The target is a serine hydrolase family protein from Candidatus Wolfebacteria, or possibly one domain of it.

Target sequence: MKQRIFIVHGWSAAPDREWFPWLADQLEPYGLAVHIPAMPDTMRPTIDEWVGALHTEIGELRSTDILVGHSIGCQTILRYLELYGDGVSVPVIFVAGWFSLQGLENAEEEDIARPWLDTAINLAFVRERCRPLCVILSDNDPYVALDENKRLFEDRLGGFVTVMHDMGHFSEAAGIYELPIVRDSILKFIL

Starting minibinder sequence: MTEKEILAIVADALYPEAKELAKIAKELKKHTFMGTPIRFELDTIDFQANRFISHYEEYKKENS

Structure prediction before any mutation:
Amino acid sequence: MKQRIFIVHGWSAAPDREWFPWLADQLEPYGLAVHIPAMPDTMRPTIDEWVGALHTEIGELRSTDILVGHSIGCQTILRYLELYGDGVSVPVIFVAGWFSLQGLENAEEEDIARPWLDTAINLAFVRERCRPLCVILSDNDPYVALDENKRLFEDRLGGFVTVMHDMGHFSEAAGIYELPIVRDSILKFIL
Amino acid sequence: MTEKEILAIVADALYPEAKELAKIAKELKKHTFMGTPIRFELDTIDFQANRFISHYEEYKKENS
Repeated sequence: MKQRIFIVHGWSAAPDREWFPWLADQLEPYGLAVHIPAMPDTMRPTIDEWVGALHTEIGELRSTDILVGHSIGCQTILRYLELYGDGVSVPVIFVAGWFSLQGLENAEEEDIARPWLDTAINLAFVRERCRPLCVILSDNDPYVALDENKRLFEDRLGGFVTVMHDMGHFSEAAGIYELPIVRDSILKFIL
Repeated sequence: MTEKEILAIVADALYPEAKELAKIAKELKKHTFMGTPIRFELDTIDFQANRFISHYEEYKKENS
């Protein structure tokens, strides 16, 4: 059975965007099964639909699985592990993960984000299900304030945070189509 | 003129234009929706202009 990697894309993204296709290509020689599910209603993400879609894609979570998230995809993974992660711990890699956001452009975006910001996650429970947790943040992400989010990932989830310089939101808007640090992190967990 | 001197002249000329472009992109984004093609273009413009602005201001501070 091939070891599985699940990549959860961000708000308004898709499996063929950002660095996801590049990462899948980089991992192909290692015989990994890379899954990048298309999340529902990407322009109006909701917790229930995104967590449900991830659950459907994963089926039974295996201790050999690796989960990778980008932005709201990280929130999706945390909430998935809260609901469905009992009895299993997996390596997790978060890119531009957050507990708080800034820089949303209008009231509609703020309304869409509000449930993701205000609905609590049992972090003590989740901490035991995402070991190790590697978190990759940027010093100039327009949406993710570095200091507060880094502190929370370290203190509440025991995450190992790497701060990269000048990567923005790790997106195409910042010119990011490849992300070797994620590939290298995944390779530490292959069997 | 050296390559360094040419770059400084070009950067000085580009700086006010980058600030105006970032301002315009930011204002226009308010009227767009996340995930639309025009929003992606405006996000790119806004980010890259502000990246240049930030690098320019750091350079001038360090060399003043």

Every structure and change in binding described here comes from a computational model that scores predicted interfaces, and none is measured.

## Round 1: positions 30, 39 and 40

The binder mutations K30→R, R39→L and F40→L are together predicted to be deleterious. In the starting design, R39 in the second helix lies against the target's E105 and forms a salt bridge with its E109. K30 only grazes target E105 and N106, and F40 grazes target R17. The variant cannot be placed reliably on the target. Removing the charge at 39 is a plausible cause, though the mutations are not separated.

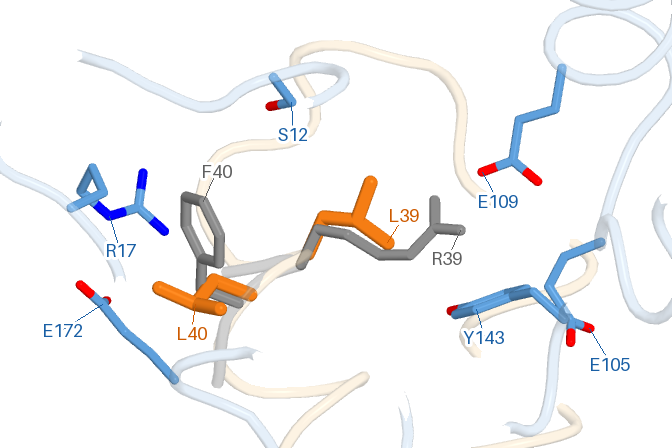
F40→L and R39→L near target R17, E105 and E109, with old side chains in gray, new ones in orange and target residues in blue. Each close-up shows one of several predicted models, with close polar atoms joined by dashes; a bond that most other predictions lack is treated as absent in the text.

## Round 2: position 47

F47→A is computed to be strongly unfavorable. The phenylalanine, in the binder's second helix, rests against target G168 and A174, whose minimal side chains let a flat ring approach the backbone. With alanine, the model finds no convincing binding mode. A methyl group probably cannot replace the nonpolar surface that the ring buries.

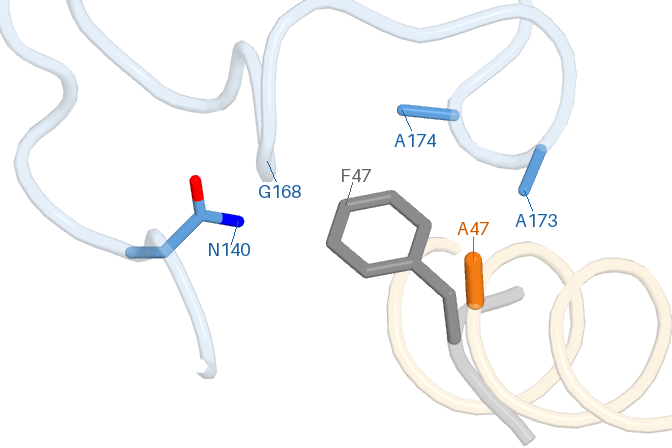
F47→A beside target N140, G168, A173 and A174.

## Round 3: positions 33, 40 and 43

A variant carrying F33→L, F40→Y and D43→P is far inferior by the score. Before mutation, F33 in the binder's loop leans on target E108, F40 skims R17, and D43 lightly touches Y143 and A173. Afterward the binder's placement is uncertain. Proline lacks the amide hydrogen needed within a helix and may distort the second helix, but its effect is not isolated.

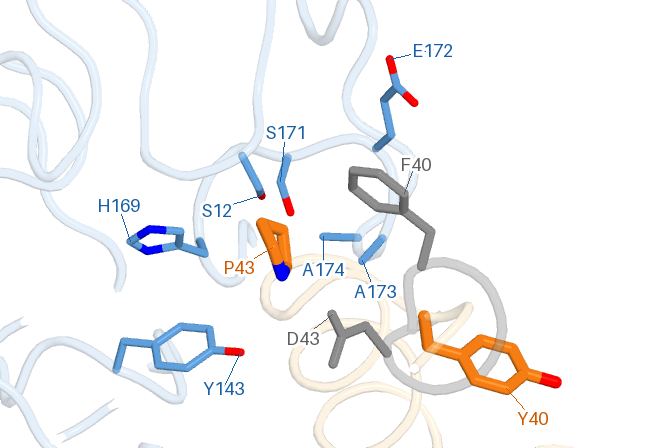
F40→Y and D43→P, with the variant laid onto the earlier design's pose, near target S12, Y143, E172 and A173.

## Round 4: positions 29, 30 and 51

Combining K29→R, K30→L and R51→H is predicted to be highly deleterious. K29, in the binder's first helix, forms a salt bridge with target E105. R51, in the second, pairs with target D166 and hydrogen-bonds to the backbone of D166 and A174. The variant has no dependable pose. Histidine is shorter than arginine and mostly uncharged, so it may fail to hold D166, although the other mutations could also contribute.

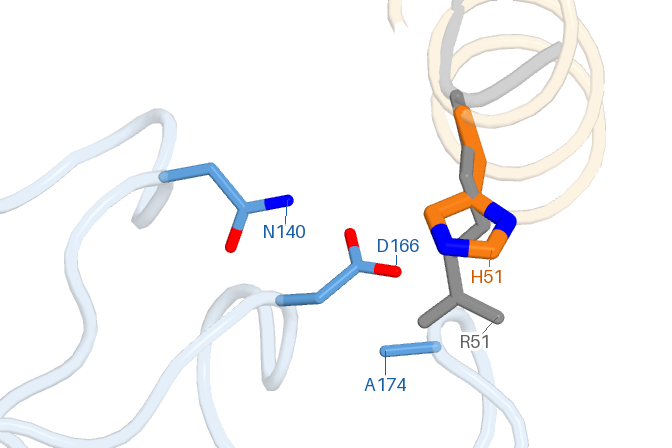
R51→H, with the variant laid onto the earlier design's pose, near target N140, D166 and A174.

## Round 5: position 29

On its own, K29→R is computed to be unfavorable. The charge that pairs with target E105 is retained, yet the model can no longer position the binder with confidence. The site may suit lysine's compact ammonium tip better than a broad guanidinium group. The starting sequence remains the working design.

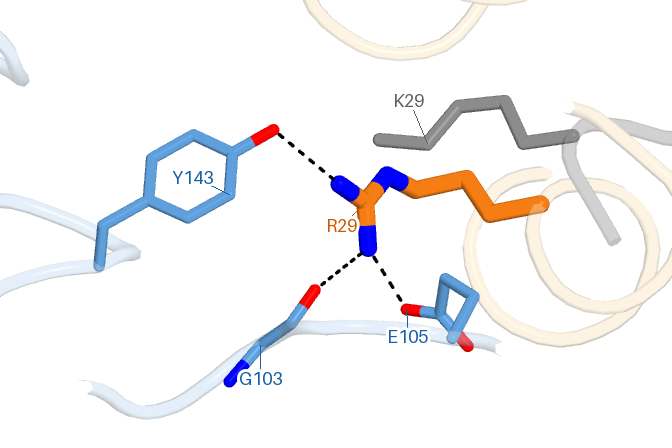
K29→R near target G103, E105 and Y143.

## Round 6: position 40

F40→R is predicted to be beneficial and is carried forward. Where phenylalanine only brushed target R17, the new arginine lies against it. This brings like charges together, but guanidinium groups can stack, and the closer fit may outweigh the repulsion. Elsewhere, binder K30 gains a backbone hydrogen bond to target N106, while R51 loses its bond to the backbone of D166. The benefit may therefore include a small resettling of the interface.

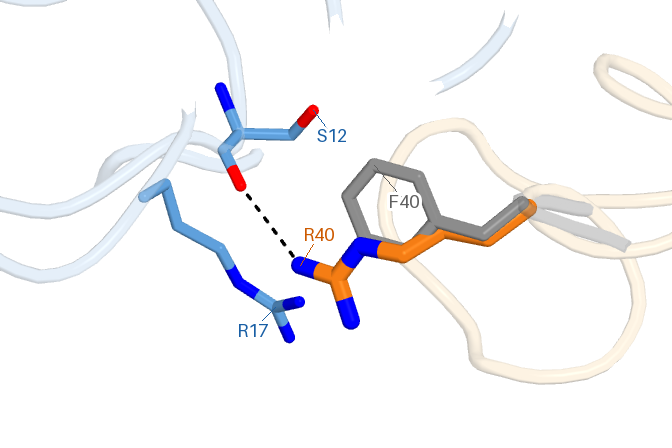
F40→R beside target S12 and R17.

## Round 7: position 39

With R39→N, the variant is far inferior to the working design by the score. Arginine runs along target E105 and pairs with E109, whereas the short, neutral asparagine makes no lasting contact. Binder F47 also loses a contact with target N140. A new hydrogen bond from binder D43 to target Y143 apparently does little to compensate, which suggests that the link to E109 matters greatly.

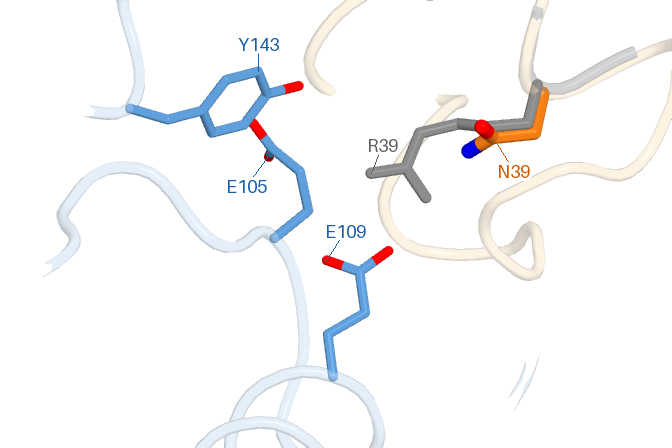
R39→N near target E105, E109 and Y143.

## Round 8: position 29

K29→F is computed to be very unfavorable. An aromatic ring cannot reproduce the lysine's salt bridge with target E105, and no trustworthy pose emerges. Since arginine is also inferior here, the position seems to need both a positive charge and the slender shape of lysine.

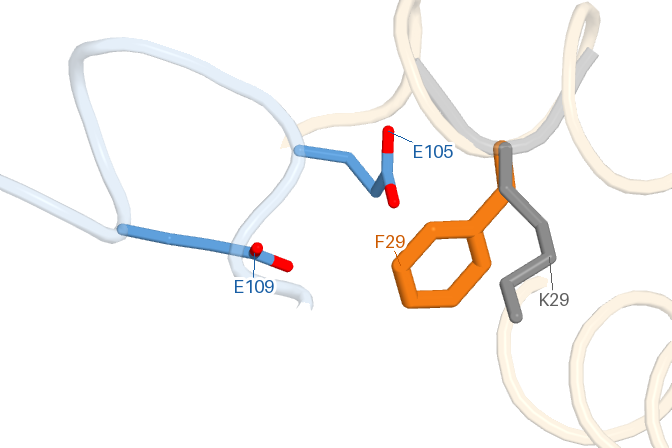
K29→F near target E105 and E109.

## Round 9: position 34

M34→R is superior by the score and joins the working design. Methionine, in the loop between the binder's helices, contacts target W11 and E109. Arginine stays against W11, reaches S12 and forms a salt bridge with E109. Binder F47 meanwhile trades target N140 for P142. A long, positively charged side chain probably suits this spot because it offers both a surface for the tryptophan and a countercharge for the acidic surroundings.

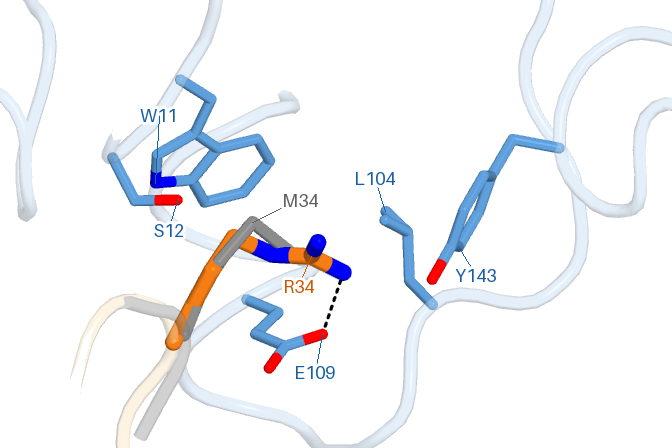
M34→R among target W11, S12, L104, E109 and Y143.

## Round 10: position 23

The mutation K23→A is predicted to be neutral and is not retained. Neither side chain at this position in the binder's first helix makes sustained contact with the target. Unlike K29, this lysine has no partner across the interface, which is likely why its charge is dispensable.

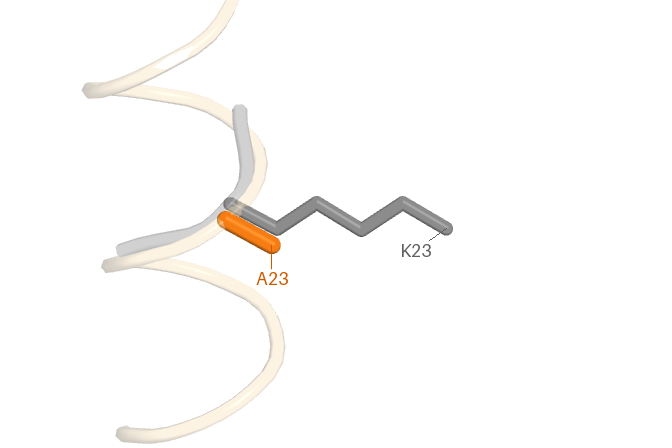
K23→A, with no target residue close enough to be drawn.

## Round 11: positions 17, 33 and 64

Together, the binder mutations E17→I, F33→I and S64→A are computed to be favorable, and all enter the working design. Position 17, in the first helix, and position 64, at the chain's end, have no persistent target contact before or after. In the loop, I33 gives up phenylalanine's contact with target E108 and only grazes M43.

Other residues gain: binder R34 now lies against target E109 and Y143, and F47 recovers N140. A change at 33 might let its neighbor R34 seat better, but no single mutation can be credited.

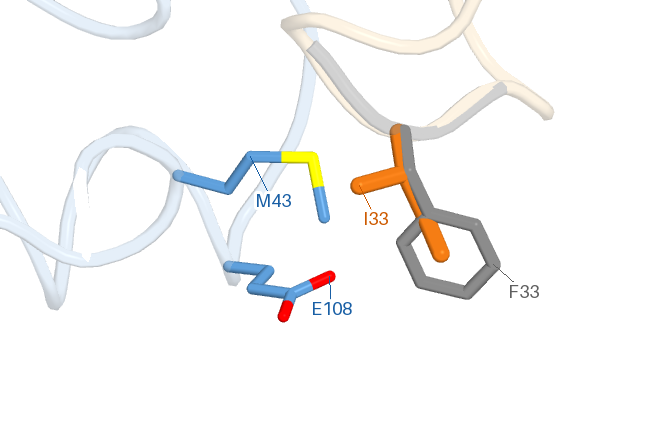
F33→I near target M43 and E108.

## Round 12: position 39

R39→K is predicted to be strongly deleterious. Lysine stays against target E105, but forms its salt bridge with that residue instead of E109. Binder K26 loses its own bridge to E105, and R34 loses contact with Y143. An unfavorable approach of binder D46 to E105 disappears, only for D43 to make a similar one.

Charge alone is evidently insufficient. Arginine's reach and forked tip probably allow it to engage E109 while leaving E105 available to the lysines of the first helix.

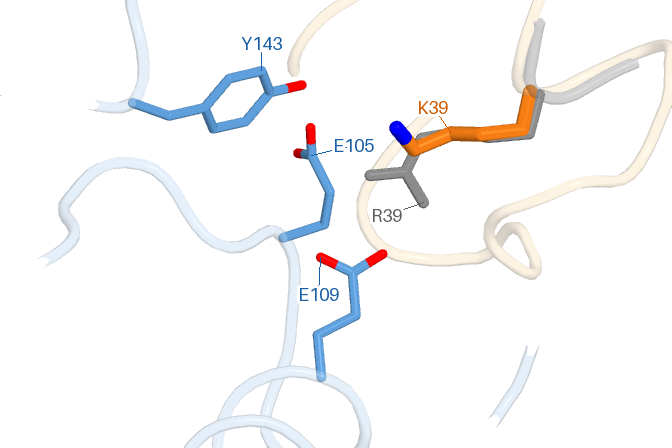
R39→K near target E105, E109 and Y143.

## Round 13: position 34

The R34→F variant is inferior by the score. The ring contacts target W11, S12 and E109, but the salt bridge to E109 and the contact with Y143 are gone. Binder R40 also loses a hydrogen bond to the backbone of target S12, present in the working design. As with methionine, nonpolar contact seems to be worth less here without a positive charge.

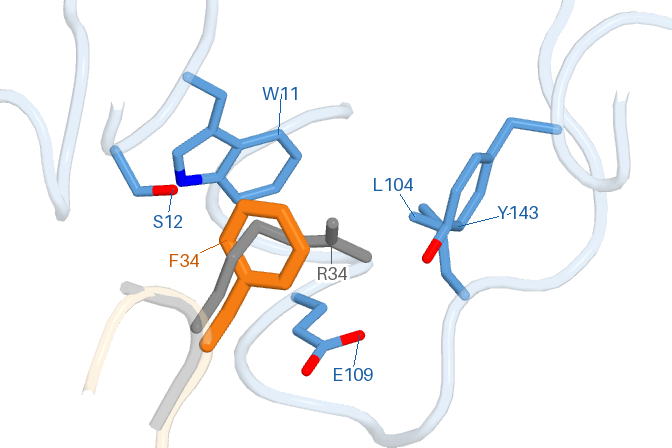
R34→F among target W11, S12, E109 and Y143.

## Round 14: positions 40, 44 and 51

R40→Q, T44→E and R51→Y, all in the binder's second helix, are jointly computed to be highly unfavorable. Q40 lacks the hydrogen bond to the backbone of target S12 and only skims R17. E44, like threonine, scarcely reaches A173. Y51 stays against D166 but cannot form a salt bridge, and binder F47 loses N140 and P142. The penalty plausibly reflects weakening at several points along the helix, with each mutation's share unknown.

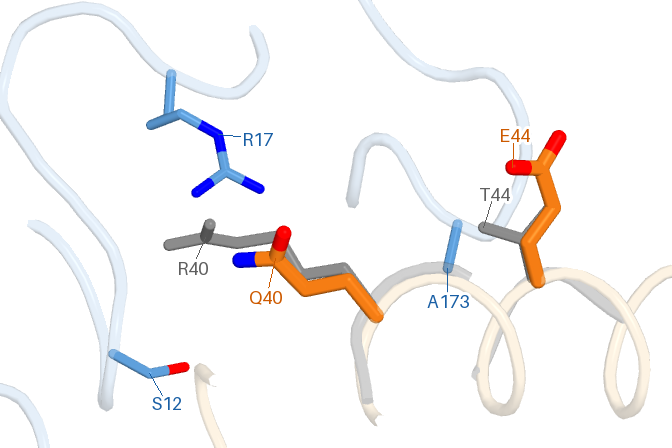
R40→Q and T44→E near target S12, R17 and A173.

## Round 15: positions 34, 40 and 48

The combination of R34→M, R40→M and Q48→N is predicted to be deleterious. M34 contacts target W11 and E109 without the salt bridge or the contact with Y143. M40 loses the bond to S12 and makes only glancing contact with R17. N48 preserves glutamine's hydrogen bond to the backbone of A173, and binder R51 gains one to the backbone of A174. The lost arginines are the likelier cause, consistent with rounds 6 and 9.

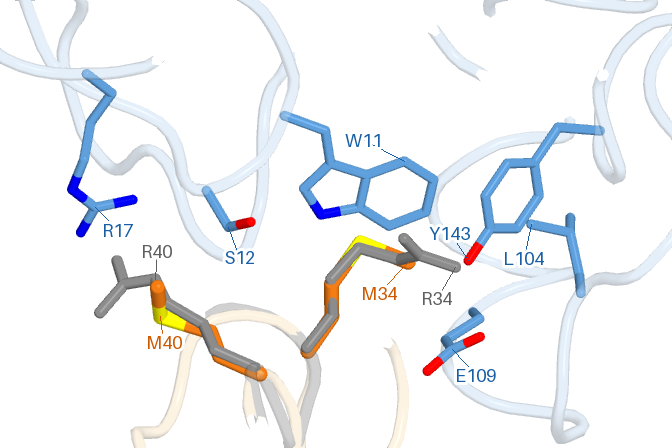
R34→M and R40→M near target W11, S12, R17, E109 and Y143.

## Round 16: position 30

K30→D is computed to be unfavorable. The backbone hydrogen bond between this first-helix position and target N106 survives, and the only contact lost is between binder R34 and target Y143. The contacts thus explain little. One possibility is that aspartate brings an unwelcome negative charge close to target E105.

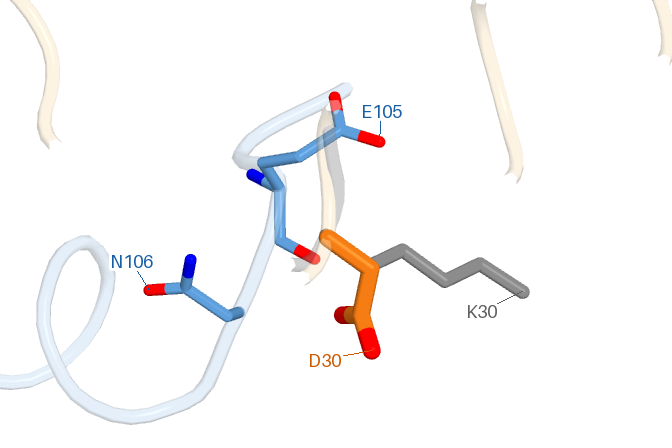
K30→D beside target E105 and N106.

## Round 17: position 26

By the score, K26→L is inferior to the working design. The lysine lies a helical turn from K29 and likewise forms a salt bridge with target E105. Leucine makes only marginal contact with that glutamate. The lost ion pair is the probable cause, suggesting that E105 is best served by both lysines.

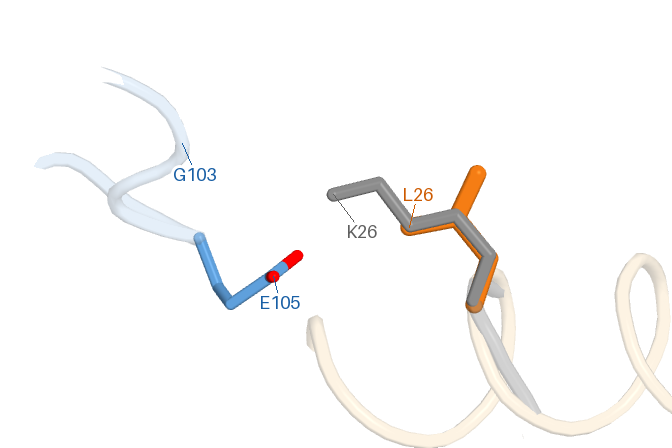
K26→L near target G103 and E105.

## Round 18: position 34

R34→K is predicted to be neutral, so the working design keeps arginine. Lysine remains against target W11 but loses the contact with Y143 and the salt bridge with E109. Those specific contacts therefore appear dispensable. Since the uncharged methionine and phenylalanine both score below arginine, the important feature may be a positive charge beside W11, within the broader attraction of the acidic patch.

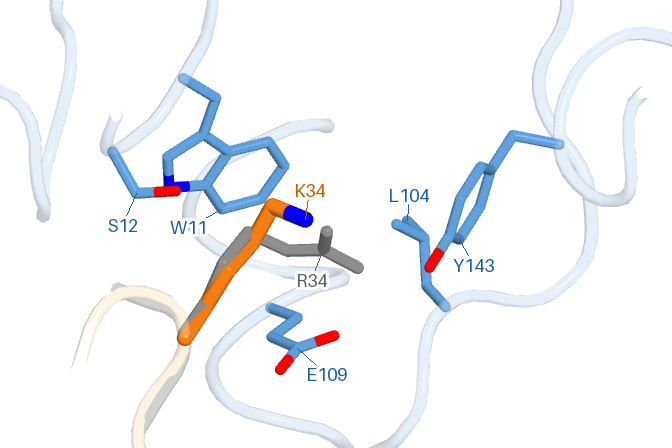
R34→K among target W11, S12, E109 and Y143.

## The resulting design

The best design overall is the one from round 11, carrying E17→I, F33→I, M34→R, F40→R and S64→A. It is far superior to the starting design by the score, and its interface is predicted with confidence.

Final sequence: MTEKEILAIVADALYPIAKELAKIAKELKKHTIRGTPIRRELDTIDFQANRFISHYEEYKKENA

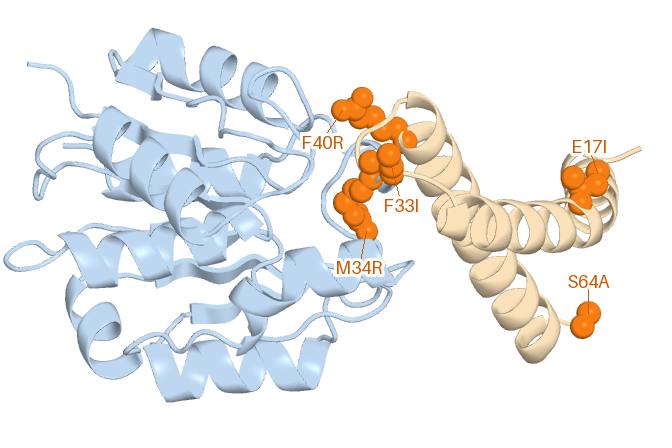
The whole final complex, with the target in pale blue, the binder in pale orange and side chains that differ from the start as orange spheres.

## What the target wants

The predictions favor a cluster of positive side chains facing target E105 and E109. Binder positions 26 and 29 are best as lysines paired with E105, and position 39 as an arginine reaching E109. Position 34 accepts arginine or lysine against target W11. At 40, arginine is favored despite the like charge of target R17, and it can also bond to the backbone of S12.

Further along the second helix, the predictions favor a large nonpolar side chain at 47, where phenylalanine covers target N140, P142, G168 and A174. Beside it, binder Q48 bonds to the backbone of A173, while R51 and H55 engage D166. Support for these polar residues is less direct, because 48 and 51 change only in combinations and 55 is untested.

The model disfavors shrinking F47, removing the positive charge at 26, 29, 34 or 39, and placing aspartate at 30. Lysine and arginine should not be assumed interchangeable: the exchange is predicted to be neutral at 34, deleterious at 29 and strongly deleterious at 39.